The surface that this antibody covered lay across several strands of a polyubiquitin-like protein from jawed vertebrates, together with the loops around them. The strands offered mostly hydrophobic side chains, while the loops mixed leucines and prolines with charged and polar residues.

Here is the target: MGKIFQVIIYGLRDEKIIIDLGSTEEEMNNTTVLELKTKIVLRLPGNSDSPEDLRLIFANKELKDSAKLSDYQIKDNSVILMILRLPGKN

The binder began as this antibody Fv: VH: QVQLVQSGAEVKKPGASVKVSCKASGYTFTDYVINWVRQAPGQGLEWMGDIIFITDYIQYDKKFQGRVTMTRDTSISTAYMELSRLRSDDTAVYYCARKSIGGKPSDGLGVWGQGTTVTVSS VL: DIQMTQSPSFLSASVGDRVTITCRASQGIRSYLAWYQQKPEKAPKRLIYAASKLASGVPSRFSGSGSGTEFTLTISSLQPEDFATYYCQQYLYVPFTFGQGTKLEIK

Here is the predicted structure of the unmutated complex.
């Protein structure tokens, strides 16, 4: 029985969310950004929107939905910033 | 007690650069966000950008893109804003202000520096 | 960018009056709105955050309400120290724009 791999999500409002990404490094590495956004939205209270409304930032880079977390060298306990996308913006 | 103390007033010529410092005390500097806001004489508040220390992420208002650089030195709990290619309409008071992040209570710009007057004249 | 429009731009009132200042966003900002008070030659001071939450140390005569695109700041009984300029700010979408300000003068 192993370690739980996770990331820490900070919002600019008052959000701090810990997301479990699995029990193996491979599970975390193969998680897509879109999958991560989906997990985050399920944890947001109230008037939650779809994953497309989130921007995720790690190490000064905005994360693309189709990429894997490992493409950005995101590791266990990495801190990821979330920001809401302005509706109607590309 | 929590406070932000800014560097002193500056008088500059058009085309020069200015670098304003903002020294934080009384809290864990890297747990928050520093915003930069300016106010031209007789005018309203204008948001310039912020620096989010936990991810070292910087956001600028597009009107300052290419002229503004926001940096930090965490060893002395200090944020910096540098504005280059100064014009007379950059004459303003420049403020730093602290915003919480990541589950901390109290949103908005809760702690402000005293302001730094920058005068750009030929 | 989201425009924040305050009304009125200028307001004159007497001590003891109830005053209301309105702030409108060009697009929905949910409740991510703050109100600031600024006295001459001073840095702004936060009064309200999250549209309606009173900041620590701010007198209870100040209150905020609204969500979406329309917000109000209310001073229930105006005091001499309340003459100042008031600004709203949205902090949901970058750039985090301010309203143009409402200057409140005491008659």

Residues are numbered sequentially along each chain, and those marked heavy or light belong to the binder. Every structure and every effect on binding described here was computed, and none was measured. Each round made replacements in the best design so far, which we will call the template.

## Round 1: Across both chains

We begin with heavy T55R, heavy G102F and light Y32K. Heavy Thr55 had grazed the patch around target Ile57, heavy Gly102 had shared a backbone hydrogen bond with target Gly11, and light Tyr32 had rested against target Arg13.

The variant scored far below the template and could not be placed reliably on the target. Phenylalanine may have crowded the close backbone approach that glycine allowed, but any of the replacements could have been responsible.

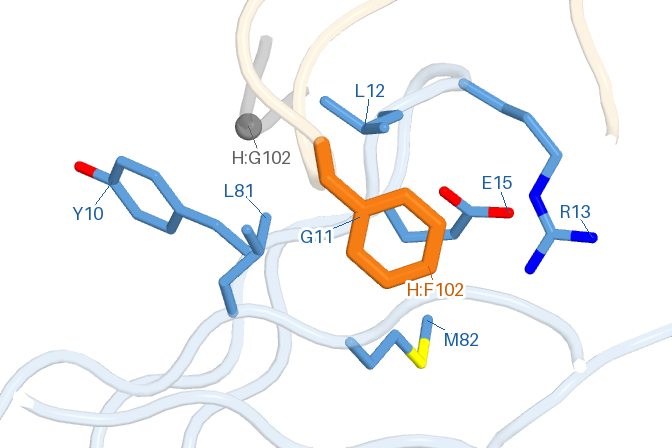
Heavy G102F is laid onto the template's pose, with the old residue in gray, the new in orange and target residues, including Gly11 and Leu12, in blue. The close-ups each come from a single predicted structure, whose polar contacts are dashed; some don't hold up in repeat predictions, and the text doesn't count them.

## Round 2: Aspartate to glutamine

Heavy D107Q came alone, changing an aspartate that lay against target Arg13. It scored far below the template, and its binding position became uncertain. Glutamine's longer side chain perhaps fitted poorly here, although this round could not separate length from charge.

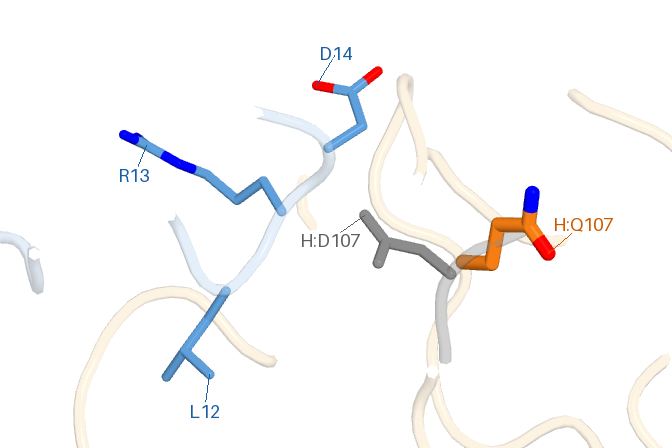
Heavy D107Q is overlaid on the template's pose beside target Leu12, Arg13 and Asp14.

## Round 3: Around target Leu12 and Arg13

Next came heavy K99H with light Y32Q and L92I. Heavy Lys99 had hydrogen-bonded to the backbone of target Leu12. Both light residues had contacted target Arg13, with light Leu92 also reaching target Leu84.

Together they scored far below the template. No dependable complex emerged, possibly because several supports for one target loop changed at once.

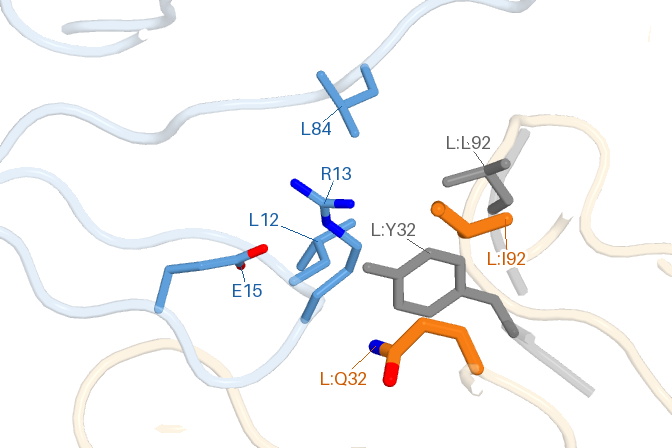
Light L92I and Y32Q appear with target Leu12, Arg13, Glu15 and Leu84.

## Round 4: A leucine and a glutamate

Heavy D56L changed a residue that brushed target Asn60, and light Y32E changed the tyrosine beside target Arg13. The pair scored far below the template, with no clear docking. Glutamate might be expected to suit an arginine, but the tyrosine's broad ring may have offered more. The heavy replacement could also have been at fault.

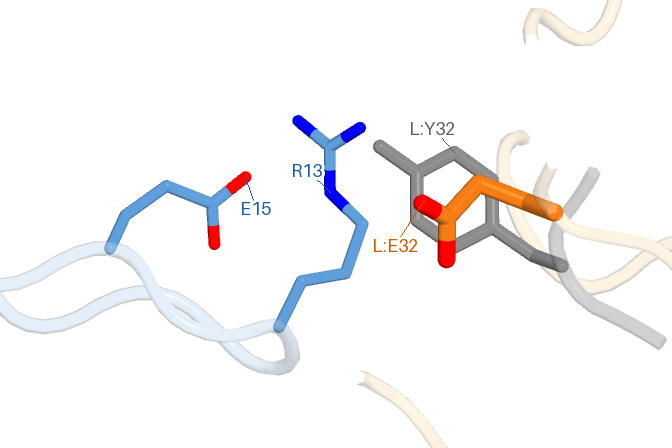
Light Y32E is shown near target Arg13 and Glu15.

## Round 5: Along the heavy loops

This round combined heavy I52F, Y57Q and K104N. Heavy Ile52 had nestled against target Leu12 and Leu81. Heavy Tyr57 had covered target Ile57, Asn60 and Ile83 and hydrogen-bonded to target Arg55, while heavy Lys104 had only skimmed target Asp14.

The result scored far below the template and lacked a trustworthy placement. Disturbed packing over the hydrophobic strands was a plausible cause.

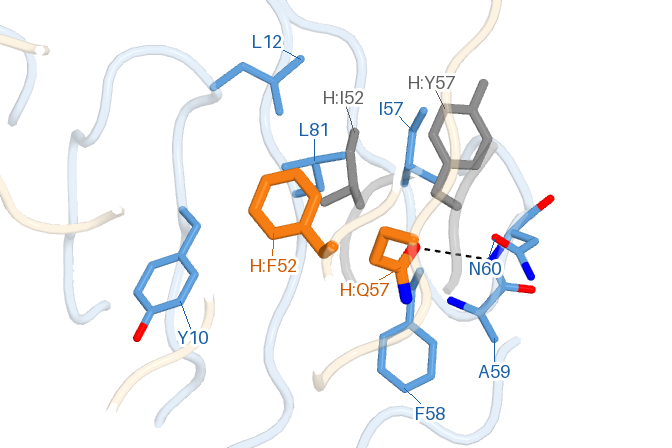
Heavy Y57Q and I52F are drawn with target Leu12, Ile57, Asn60 and Leu81.

## Round 6: A valine and two tyrosines

Heavy V33P and Y57E arrived with light Y93N. Heavy Val33 had been at the edge of target Leu12, heavy Tyr57 over the target's Ile57 patch, and light Tyr93 along target Leu84 through Pro87.

This combination scored far below the template, leaving the complex unresolved. Trading aromatic rings for smaller polar groups probably cost packing, and proline may have strained its loop.

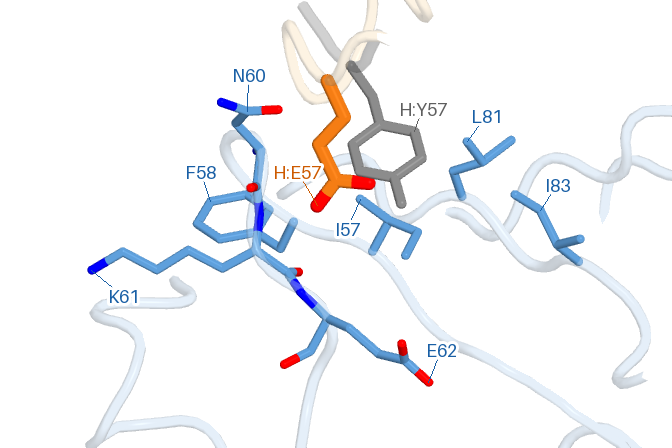
Heavy Y57E is superimposed on the template's pose near target Ile57, Asn60 and Ile83.

## Round 7: Heavy Tyr57 alone

What about heavy Y57Q by itself, replacing the ring over target Ile57 and Ile83? It scored far below the template, with no reliable binding position. This replacement was therefore damaging even without its companions from round 5. Glutamine can form hydrogen bonds, so the missing ingredient was likely the aromatic surface.

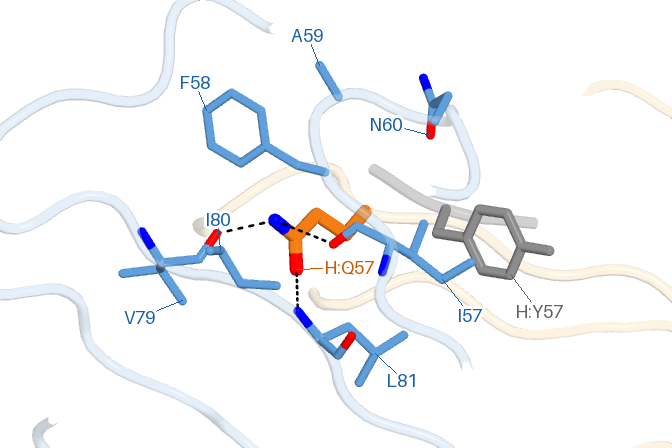
Heavy Y57Q is seen with target Ile57, Phe58, Asn60 and Leu81.

## Round 8: Tyrosine to methionine

Light Y93M changed the residue lying along target Leu84, Arg85, Leu86 and Pro87. The methionine variant scored far below the template, and its contacts could not be established. Hydrophobic character alone apparently did not substitute for a flat, rigid ring.

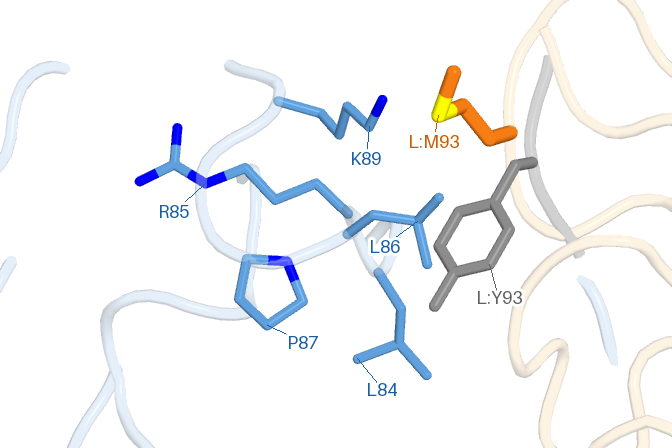
Light Y93M is displayed beside target Leu84, Arg85, Leu86 and Pro87.

## Round 9: Two light loops

Light R30L came with light L92Y. Light Arg30 had formed a salt bridge with target Asp49 but also sat near the positive charge of target Arg13. Light Leu92 had leaned on target Arg13 and Leu84.

The pair scored above the template, and both replacements were carried forward. Light Leu30 now met target Pro45. Light Tyr92 kept the leucine's partners and hydrogen-bonded to target Ser48 and, through its own backbone, to target Arg13. Elsewhere, heavy Gln59 and light Val94 gained contact with target Ile83, and heavy Gln59 bonded to target Arg85. Relief of charge repulsion and the larger ring may both have helped.

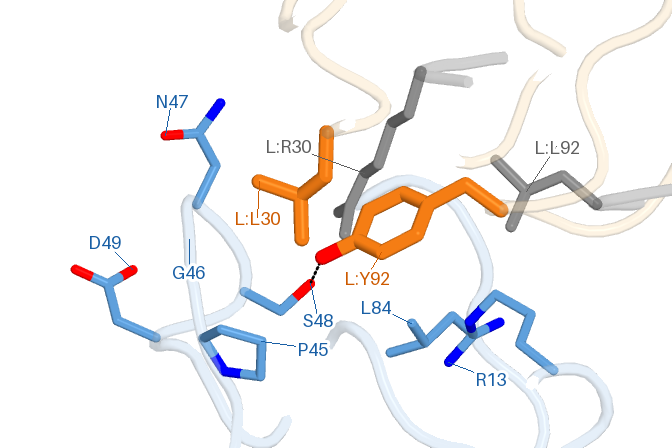
Light L92Y and R30L are pictured among target Arg13, Pro45, Ser48, Asp49 and Leu84.

## Round 10: Glycine and serine

Heavy K99G changed the lysine bonded to the backbone of target Leu12, and light L30S changed the leucine against target Pro45. This variant scored below the template. Neither new residue held a consistent target contact, presumably because neither could reach far enough.

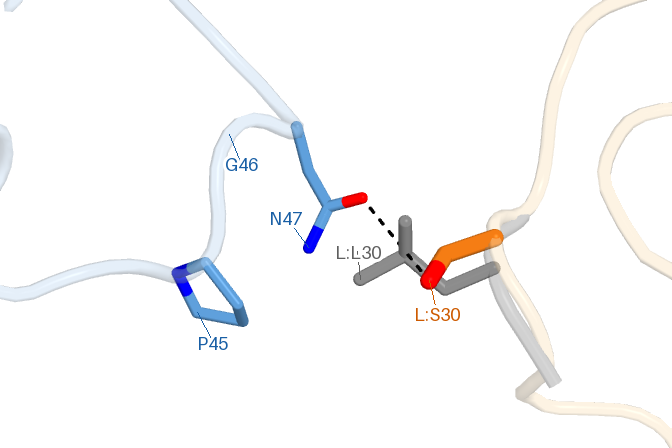
Light L30S is shown with target Pro45, Gly46 and Asn47.

## Round 11: Adjacent glycines

Now consider heavy G102N and G103A. In this template, heavy Gly102 made backbone hydrogen bonds with target Gly11 and Arg13, and heavy Gly103 lightly contacted target Asp14 through Lys16.

The variant scored far below the template and had no convincing placement. Glycine permits tight turns and close approaches, which added side chains may have prevented.

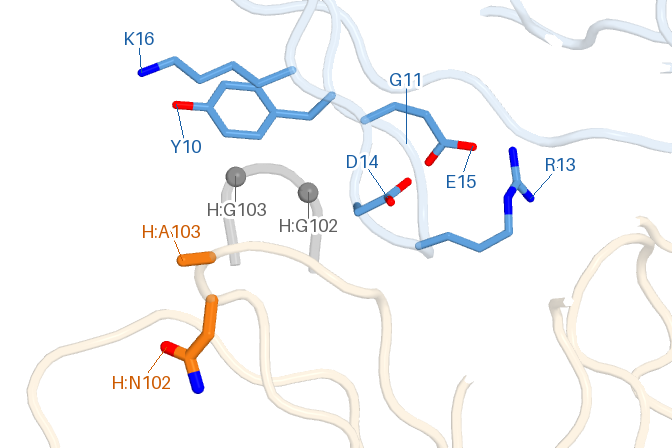
Heavy G102N and G103A are laid onto the template's pose near target Gly11, Arg13 and Asp14.

## Round 12: Threonine to glutamine

Heavy T55Q changed a residue whose backbone was now hydrogen-bonded to that of target Asn60. It scored above the template and took its place.

Heavy Gln55 preserved that bond, settled against target Ile57, Phe58 and Leu81, and hydrogen-bonded to the backbones of target Ala59 and Val79. Its length probably let it cover hydrophobic surface while delivering an amide to backbone groups beyond threonine's reach.

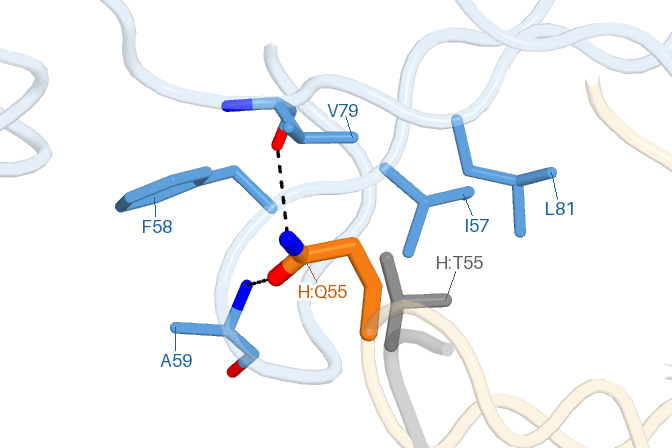
Heavy T55Q appears among target Ile57, Phe58, Ala59, Val79 and Leu81.

## Round 13: Serine to phenylalanine

Heavy S100F replaced a serine in marginal contact with target Leu12. The design scored far below the template. Phenylalanine made the same faint contact, and heavy Ile101 even gained one with target Tyr10, so the contacts did not explain the drop.

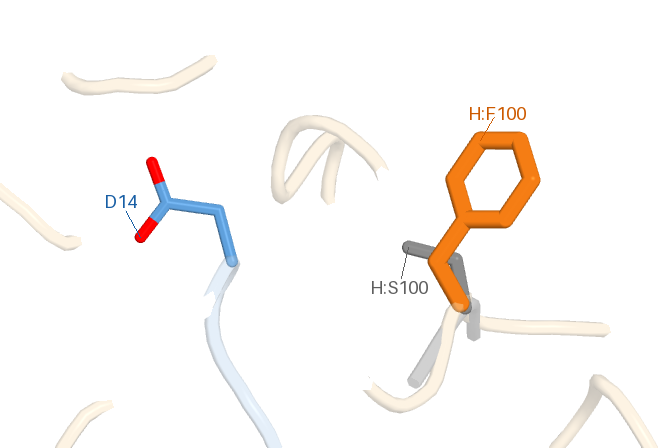
Heavy S100F is drawn alongside target Asp14.

## Round 14: Three separate loops

Heavy I54V and D107S came with light P95E. Heavy Ile54 had rested on target Tyr10, heavy Asp107 now only grazed target Arg13 and Asp14, and light Pro95 had no persistent target partner.

The trio scored above the template and was kept. Heavy Val54 still met target Tyr10, heavy Ser107 hydrogen-bonded to target Asp14, and light Glu95 remained without a partner. Heavy Lys99, heavy Ile101 and light Tyr91 gained packing against target Leu12, Tyr10 and Arg13, respectively. A small hydroxyl plausibly suited target Asp14 better than another negative charge, but no replacement could be credited individually.

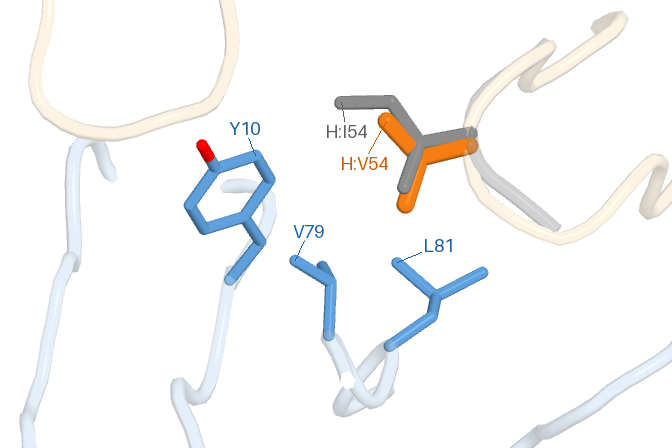
Heavy I54V is shown with target Tyr10, Val79 and Leu81.

## Round 15: Tyrosine to asparagine

Heavy Y57N replaced the ring that by now lay on target Ile57 and Leu81. It scored far below the template.

Asparagine merely brushed target Arg55, Glu62 and Arg85. Heavy Ile52, Val54 and Gln55 lost their packing against target Leu12, Tyr10 and Ile57, respectively, although heavy Gly102 regained its backbone bond with target Gly11. The tyrosine seemed to have seated its whole loop.

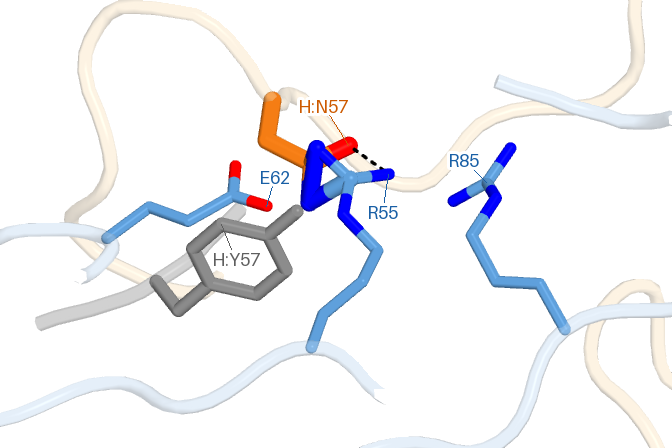
Heavy Y57N is shown near target Arg55, Glu62 and Arg85, with the old binder laid onto the new pose.

## The resulting design

The best design came from round 14 and carried heavy I54V, T55Q and D107S with light R30L, L92Y and P95E. It scored far above the starting antibody, and its interface was predicted with confidence.

Its sequence was: VH: QVQLVQSGAEVKKPGASVKVSCKASGYTFTDYVINWVRQAPGQGLEWMGDIIFVQDYIQYDKKFQGRVTMTRDTSISTAYMELSRLRSDDTAVYYCARKSIGGKPSSGLGVWGQGTTVTVSS VL: DIQMTQSPSFLSASVGDRVTITCRASQGILSYLAWYQQKPEKAPKRLIYAASKLASGVPSRFSGSGSGTEFTLTISSLQPEDFATYYCQQYYYVEFTFGQGTKLEIK

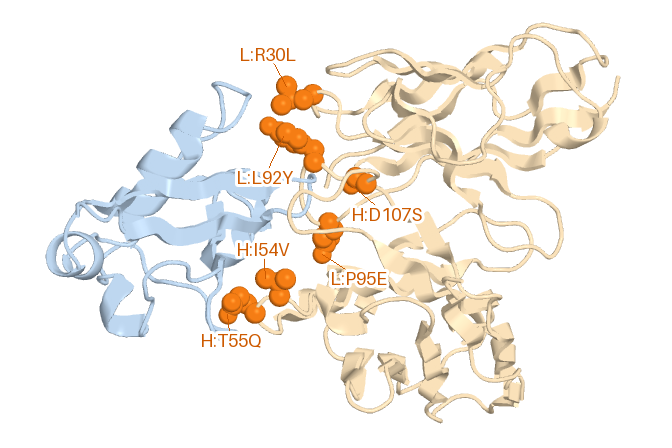
The whole complex is shown with the target in pale blue, the binder in pale orange and side chains that differ from the start as orange spheres.

So what did this target want? On the strands, the predictions favored an aromatic ring at heavy 57 over target Ile57 and Leu81, supported by aliphatic residues at heavy 52 and 54 and a glutamine at heavy 55 that reached the target's backbone. Along target Leu84 to Leu86, they favored tyrosine at light 93.

Around target Leu12 to Asp14, the evidence came mostly from combined replacements and was less specific. The preferred design had lysine at heavy 99, glycines at heavy 102 and 103, small hydrogen-bonding serines at heavy 100 and 107, and tyrosines at light 32 and 92 against target Arg13. Nearby, a leucine at light 30 covered target Pro45.

For stronger predicted binding, the things to avoid were removing the rings at heavy 57 or light 93, adding bulk at heavy 100 or 107, and probably also filling in the glycine pair or placing positive charge beside target Arg13.